The binder, a nanobody, covered a patch of a Vibrio acyltransferase made mostly of loops, with a few strand residues. Every structure and every conclusion about binding here came from computational prediction, not measurement.

Target sequence: MNIHKIKSLITLKLFNKLRFKSTAKVNISPFAKLRGCRIQIQGKNNTLTIEANTYLKNTCIEIVGNNCQVHIGHHVHIGDDCYLSAREAGTILSIGNHTCLSRNVKLMTSDGHDILKDGVRINQAKSIKVGQSVWITDNVTVLKGVTVGDGAILGINSTVTKSVGEKEVAVGNPAKIVTDNIEWKASLTY

Starting binder: EVQLVESGGGLVQPGGSLRLSCAASGVTFRVLVMGWFRQAPGKGREFVATHLDPDDPDRTNYADSVKGRFTISRDNAGNSVYLQMNSLRAEDTAVYYCLFQARPRDTWGDAKNYWGQGTQVTVSS

In silico complex, binder last:
Amino acid sequence: MNIHKIKSLITLKLFNKLRFKSTAKVNISPFAKLRGCRIQIQGKNNTLTIEANTYLKNTCIEIVGNNCQVHIGHHVHIGDDCYLSAREAGTILSIGNHTCLSRNVKLMTSDGHDILKDGVRINQAKSIKVGQSVWITDNVTVLKGVTVGDGAILGINSTVTKSVGEKEVAVGNPAKIVTDNIEWKASLTY
Amino acid sequence: EVQLVESGGGLVQPGGSLRLSCAASGVTFRVLVMGWFRQAPGKGREFVATHLDPDDPDRTNYADSVKGRFTISRDNAGNSVYLQMNSLRAEDTAVYYCLFQARPRDTWGDAKNYWGQGTQVTVSS
């Protein structure tokens, strides 16, 4: 047993609320920092991966279904009151390296209920992929099936219902592309 | 390529029973919804029953006209769906089609609807 893994596990349980079913695969780097988070994993064969040098503050992670995954890369920052949800059969929610989520950001692979037309479901759950070095600003909601390209920015209060390309800026409800070929920097301004 | 084959149709007297089966081949990733529709002569295709979730046996849905008489079931390992039809009536006469809603390649693609070729059910004295 690695001493770093034991200390990391104690720290995780001390600062967070964790509810894992025995079949869950949980791979949280000992060099990741989670504070005030609530993590729930229910169902069969679900996986949570959080890579090194990633910081999550007061965030809810929900993995409820079978064969669902949440994968958070290294050097990711996720601020207060975010909600990351992979639900139902086989959905993946992934966040690439160096991506920043501000506050109250919601990423949801499922609507949580059936919408039926002529007896057939029309709102199947769909995976979400957020690329590398993406900046998702406050109060953004990303809906099922969206891919966000590397270097993109999702503007404050946006509802993203369609995929966003690399280095594009999307804003609004529903979000529209307003510019492209941008660069943002993670260092804070004062 | 996804192909669906129905079986179990035939001629039966009113009050009788039939069991329809449908098996899928060529499913490469995951079947989500399995179901049955029917089309009577001179009418449009109508919903009969669906099983909405591979993991929850209670997520089923039935047309009002068949509730209590028809039962849908599924076998996920065999990618198969069944319709037990009891207390059959003349108005149940139709071509019955199975429906699979599935993702053909991976979790990133949209779910698609696949239809069988149909099997005839005739309820006649």
């Amino acid at each position: 047993m690695n001493i770093h893994k034991i200390k990391s596990l104690i720290t995780l349980k001390l600062f967070n609320k964790l509810r894992f079913k025995s079949t869950a695969k949980v791979n949280i780097s000992p060099f990741a920092k989670l504070r005030g988070c609530r993590i729930q994993i229910q169902g069969k064969n679900n996986t949570l991966t959080i890579e090194a040098n990633t910081y999550l503050k007061n965030t809810c992670i929900e993995i409820v279904g079978n064969n669902c995954q949440v994968h958070i890369g290294h050097h990711v920052h996720i601020g207060d009151d975010c909600y990351l949800s992979a639900r139902e059969a086989g959905t993946i929610l992934s966040i690439g390296n160096h991506t920043c989520l501000s506050r109250n950001v919601k990423l949801m692979t499922s609507d949580g209920h059936d919408i039926l037309k002529d007896g057939v479901r029309i709102n199947q759950a769909k995976s979400i992929k957020v690329g590398q070095s993406v900046w998702i600003t406050d109060n953004v909601t990303v809906l099922k099936g969206v891919t966000v390209g590397d270097g993109a920015i999702l503007g404050i209060n946006s509802t993203v219902t369609k995929s966003v390309g690399e280095k594009e800026v999307a804003v609004g409800n529903p979000a529209k592309i307003v510019t492209d070929n941008i660069e943002w920097k993670a260092s804070l301004t004062y | 390529e996804v192909q669906l084959v129905e079986s179990g149709g035939g001629l039966v007297q009113p009050g009788g029973s039939l069991r329809l089966s449908c098996a899928a081949s060529g499913v490469t990733f995951r079947v989500l919804v399995m179901g049955w529709f029917r089309q009577a002569p001179g009418k449009g295709r109508e919903f009969v029953a669906t099983h909405l979730d591979p993991d929850d046996p209670d997520r089923t849905n039935y047309a009002d006209s068949v509730k209590g008489r028809f039962t849908i079931s599924r076998d996920n390992a065999g990618n198969s769906v069944y319709l037990q039809m009891n207390s059959l009536r003349a108005e149940d006469t139709a071509v019955y089609y199975c429906l699979f809603q599935a993702r053909p390649r991976d979790t990133w693609g949209d779910a698609k609807n696949y239809w069988g070729q149909g099997t005839q059910v005739t309820v006649s004295s």

Numbering runs sequentially along each chain, without an antibody scheme. Each candidate was compared with the parent, the best design up to that point.

## Candidate 1: Q101H+D110E

In the binder's CDR3, Gln101 hydrogen-bonded to target Gln124 and the Arg121 backbone, while Asp110 formed a salt bridge with target Lys126. With Q101H+D110E introduced, binding was predicted to weaken sharply. No reliable pose emerged. Both replacements were polar, so altered reach or geometry may have been the problem.

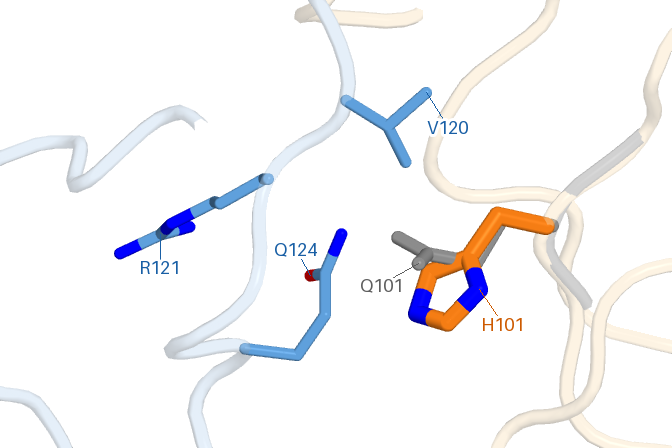
Q101H laid onto the parent's pose near target Val120, Arg121 and Gln124, with the old side chain gray, the new one orange and target residues blue. These views use one predicted model apiece and draw its polar contacts as dashes; only those that persist from model to model count as bonds in the text.

## Candidate 2: R30I+V33T

In CDR1, Arg30 rested against target Ala89, and Val33 grazed target Gln124. Swapped into the parent, R30I+V33T boosted predicted binding. Ile30 made little contact, but Thr33 hydrogen-bonded to Gln124, and several CDR3 contacts shifted. Adding a hydroxyl beside an amide without adding bulk plausibly helped, though neither edit was tested alone. This became the parent.

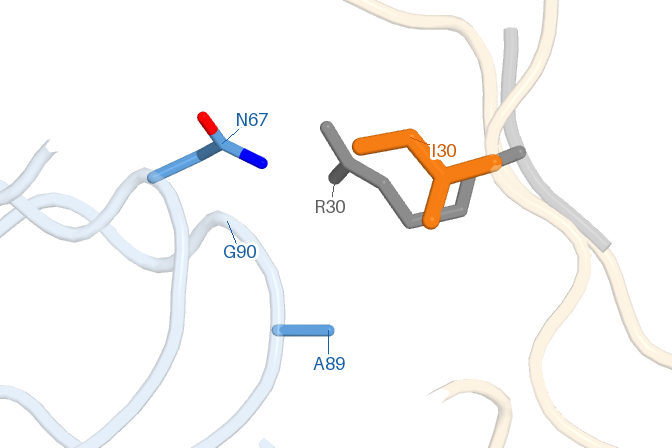
R30I beside target Asn67, Ala89 and Gly90.

## Candidate 3: L52R+R59I

In CDR2, Leu52 lay against target Leu116, and Arg59 paired with target Asp114 while sitting near the like-charged target Arg121. L52R+R59I greatly lowered predicted affinity. The model found no convincing pose, perhaps because the edits put a charge at a hydrophobic contact and removed a salt bridge.

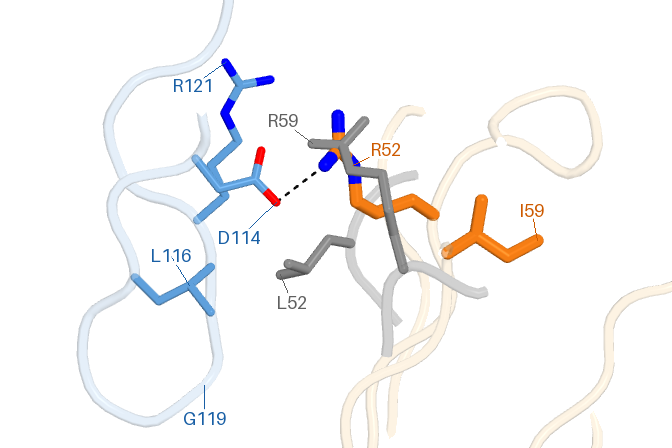
L52R+R59I near target Asp114, Leu116, Gly119 and Arg121.

## Candidate 4: T33D+R103F

Binder Thr33 hydrogen-bonded to target Gln124, and Arg103 to the target backbone at Ala89 and Gly90. Judged against the parent, T33D+R103F conferred much poorer predicted binding. The binder could not be placed with confidence. Phenylalanine cannot donate side-chain hydrogen bonds, and aspartate may have been costly to bury.

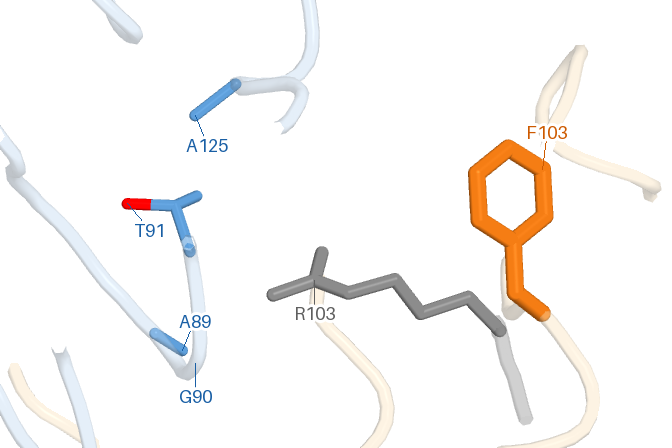
R103F laid onto the parent's pose near target Ala89, Gly90, Thr91 and Ala125.

## Candidate 5: P104G+W108T

In CDR3, Pro104 had no lasting target contact, while Trp108 lay across target Ile92, Ser127, Ile128 and Lys129. In predicted binding, the P104G+W108T variant was improved. Thr108 touched Ser127 and Lys129, reached target Gly145 and hydrogen-bonded to target Thr147. A small polar side chain may have suited this spot, or Gly104, which also lacked steady contact, may have let the loop settle. Both edits were carried forward.

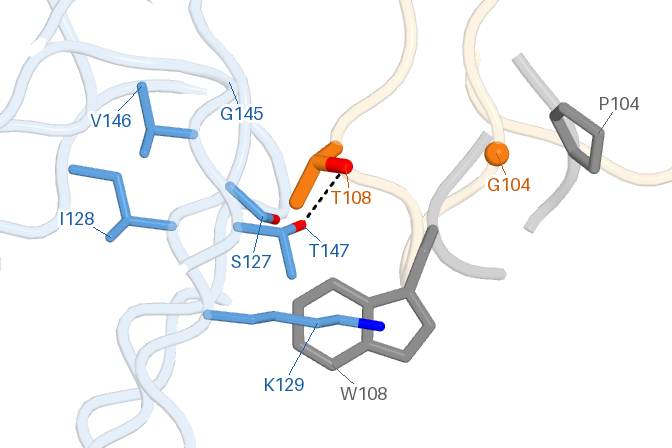
P104G+W108T, with the old binder laid onto the new pose, near target Ser127, Lys129, Gly145 and Thr147.

## Candidate 6: T33P+R103K

Binder Thr33 still bonded to target Gln124, and Arg103 now bonded to the target backbone at Ala89 and Ala125. Once T33P+R103K was introduced, modelled binding weakened severely. There was no dependable pose. Proline removed the hydroxyl and may have strained the backbone, while lysine kept the charge but lacked arginine's broad array of hydrogen-bond donors.

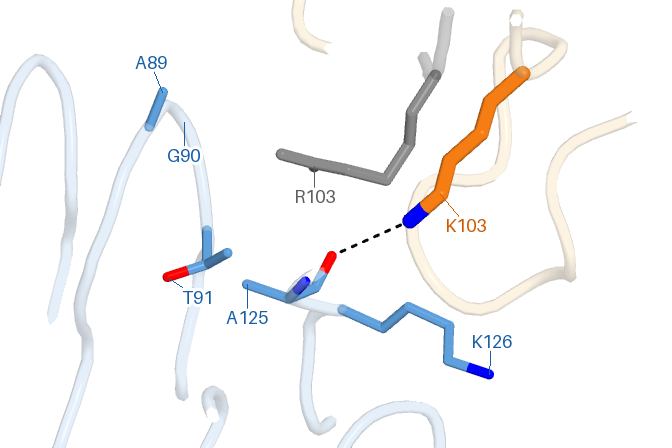
R103K near target Ala89, Gly90, Ala125 and Lys126.

## Candidate 7: T108W+K112Y

Binder Thr108 touched target Ser127, Lys129, Gly145 and Thr147, whereas Lys112 made no steady contact. Placed in the parent, T108W+K112Y impaired predicted binding. Tyr112 likewise found no partner. Trp108 spread toward target Ile92 and Ser94 but gave up Gly145 and Thr147, suggesting that a broader footprint did not compensate for those contacts.

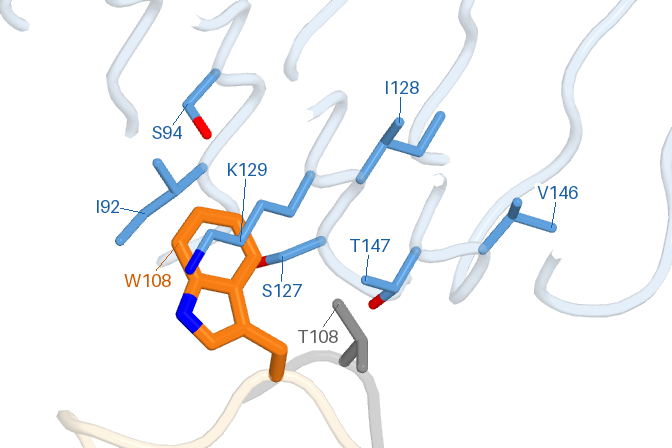
T108W among target Ile92, Ser94, Ser127, Lys129 and Thr147.

## Candidate 8: L32M+R59H

Binder Leu32 leaned on target Gln124, and Arg59 formed its salt bridge with target Asp114, near Arg121. L32M+R59H left predicted affinity about the same. Met32 kept the Gln124 contact, and His59 hydrogen-bonded to Asp114. Relief of repulsion from Arg121 may have offset the lost salt bridge. The parent was retained.

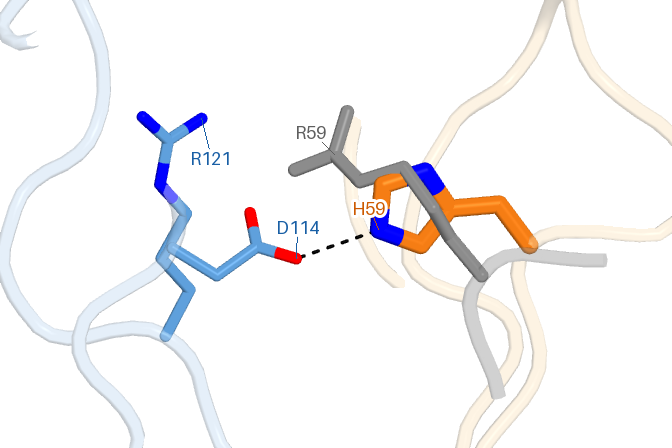
R59H beside target Asp114 and Arg121.

## Candidate 9: L99M+A111P

In CDR3, Leu99 sat against target Val120, and Ala111 only brushed target Gln124. Relative to the parent, L99M+A111P conferred improved predicted binding. Met99 stayed on Val120, while Pro111 made fuller contact with Gln124. The proline ring may have filled a gap and stiffened the loop, though methionine could also have contributed. This became the parent.

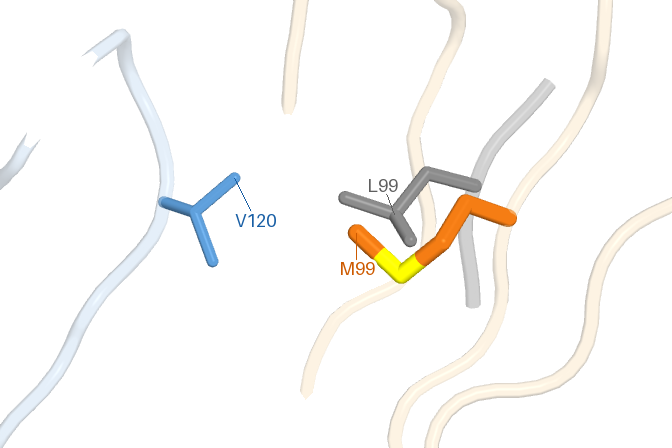
L99M against target Val120.

## Candidate 10: T108W+P111A

Binder Thr108 nestled against target Ser127, Lys129, Gly145 and Thr147, and Pro111 against target Gln124. The T108W+P111A variant was heavily impaired in computed binding. Trp108 again traded Gly145 and Thr147 for the Ile92 side of the patch, Ala111 scarcely reached Gln124, and binder Asp55 stopped packing against target Asn66. The drop fitted a role for both Thr108 and Pro111 without separating them.

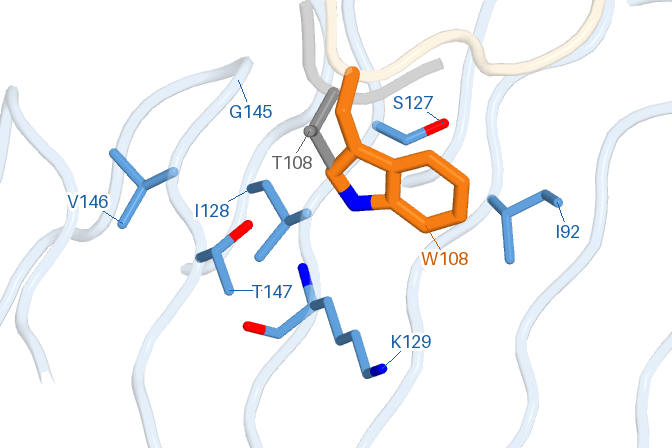
T108W near target Ile92, Ser127, Lys129, Gly145 and Thr147.

## Candidate 11: D55T+R103M

Asp55 in CDR2 hydrogen-bonded to target Asn66, and binder Arg103 to the target backbone at Ala89 and Ala125. When D55T+R103M was introduced, binding was expected to weaken greatly. Thr55 touched Asn66 without bonding, and Met103 lay against target Gln124. Binder Thr33 also lost its bond to Gln124, and Thr108 its contact with target Gly145. Packing apparently could not replace the missing hydrogen bonds.

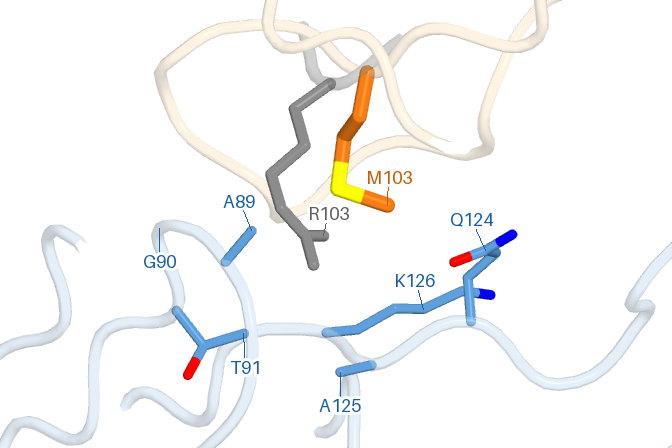
R103M near target Ala89, Gln124 and Ala125.

## Candidate 12: L32Y+T107V

Binder Leu32 contacted target Gln124, while Thr107 in CDR3 bonded to target Ser127 through both backbone and side chain. Swapping in L32Y+T107V reduced predicted binding. Val107 touched target Thr91 but kept only the backbone bond. Tyr32 stayed on Gln124, possibly crowding binder Thr33, whose hydrogen bond disappeared. Binder Asp55 and Thr108 also lost some packing.

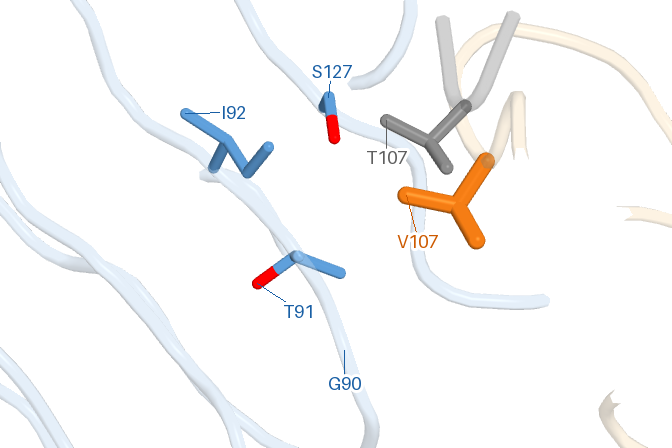
T107V near target Gly90, Thr91, Ile92 and Ser127.

## Candidate 13: I30H+R103N

Binder Ile30 skimmed target Ala89 and Gly90, and Arg103 bridged the target backbone at Ala89 and Ala125. I30H+R103N lowered modelled affinity. Neither new residue held a steady contact. Asparagine can donate hydrogen bonds but was probably too short to span this gap.

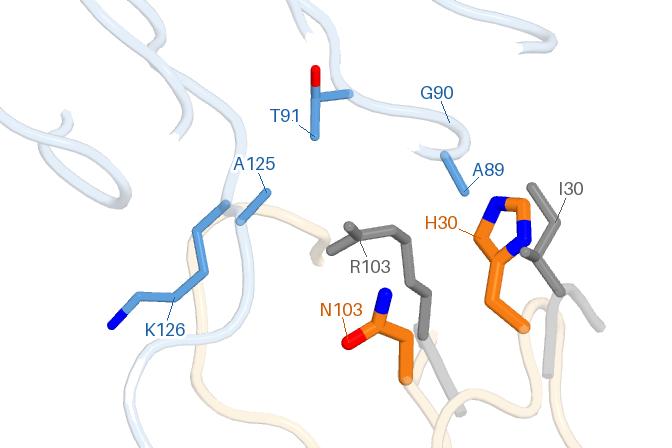
I30H+R103N near target Ala89, Gly90, Thr91 and Ala125.

## Candidate 14: P54R+T107I

Pro54 in CDR2 rested on target Ala89, and binder Thr107 bonded to target Ser127. Compared with the parent, P54R+T107I conferred diminished predicted binding. Arg54 found no stable partner. Ile107 kept the backbone bond and pressed against target Ile92 and Ser127, which seemingly did not make up for losing the hydroxyl and the proline contact.

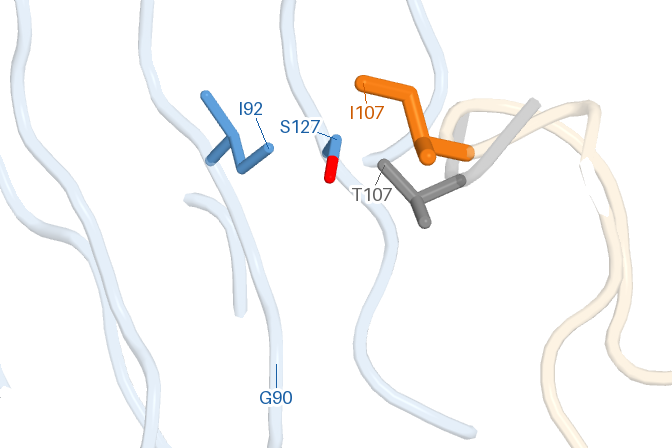
T107I beside target Gly90, Ile92 and Ser127.

## Candidate 15: T107G+T108W

Binder Thr107 bonded to target Ser127, and neighboring Thr108 touched target Ser127, Lys129, Gly145 and Thr147. In predicted binding, the T107G+T108W variant was impaired. Gly107 bonded only through its backbone, and Trp108 again lay toward target Ile92 and Ser94. Binder Asp110 and Pro111 gained packing against target Lys126, apparently too little to replace the two threonines.

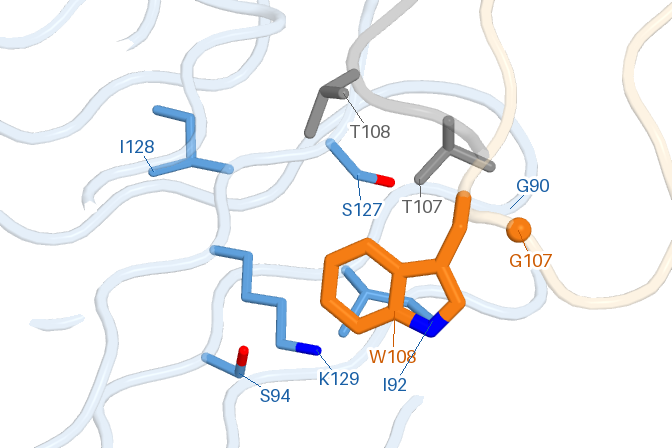
T107G+T108W, with the old binder laid onto the new pose, near target Ile92, Ser94, Ser127 and Lys129.

## What the predictions favored

Candidate 9 was the best overall, carrying R30I+V33T+L99M+P104G+W108T+A111P. Its predicted binding was far better than the start's, with moderate confidence in the modelled interface.

Final binder: EVQLVESGGGLVQPGGSLRLSCAASGVTFIVLTMGWFRQAPGKGREFVATHLDPDDPDRTNYADSVKGRFTISRDNAGNSVYLQMNSLRAEDTAVYYCMFQARGRDTTGDPKNYWGQGTQVTVSS

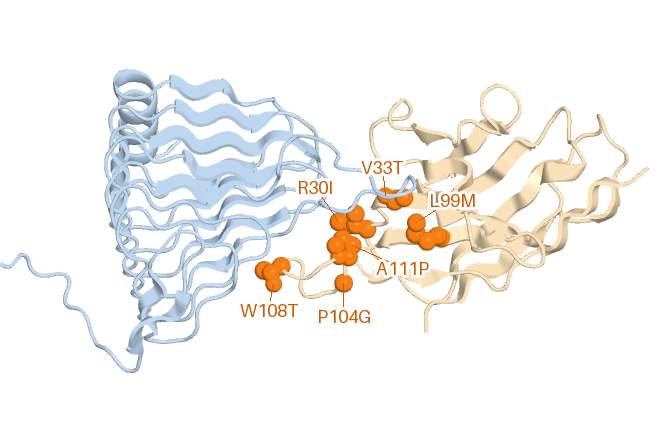
The final complex, with the target pale blue, the binder pale orange and side chains that differ from the start as orange spheres.

Edits always came in pairs, so preferences at single positions remained inferences. The predictions favored hydrophobic side chains against target Leu116 and Val120, supplied by binder Leu52, Met99 and framework Phe37. Framework Phe47 and CDR2 Thr50, both unedited, held target Gly119. Target Gln124 was a hub, taking hydrogen bonds from binder Thr33 and Gln101 and packing from Leu32 and Pro111.

Elsewhere, the models favored well-placed polar groups on the binder: Arg103 reaching the target backbone at Ala89 and Ala125, Thr107 bonding to target Ser127, and a compact Thr108 beside target Gly145 and Thr147. Binder Asp55 and Asp110 suited target Asn66 and Lys126, and either arginine or histidine at binder position 59 could engage target Asp114.

Every candidate that replaced Arg103 or Thr107, or restored tryptophan at 108, was predicted to bind worse. The predictions thus argued against adding bulk or hydrophobic contact at the expense of hydrogen bonds.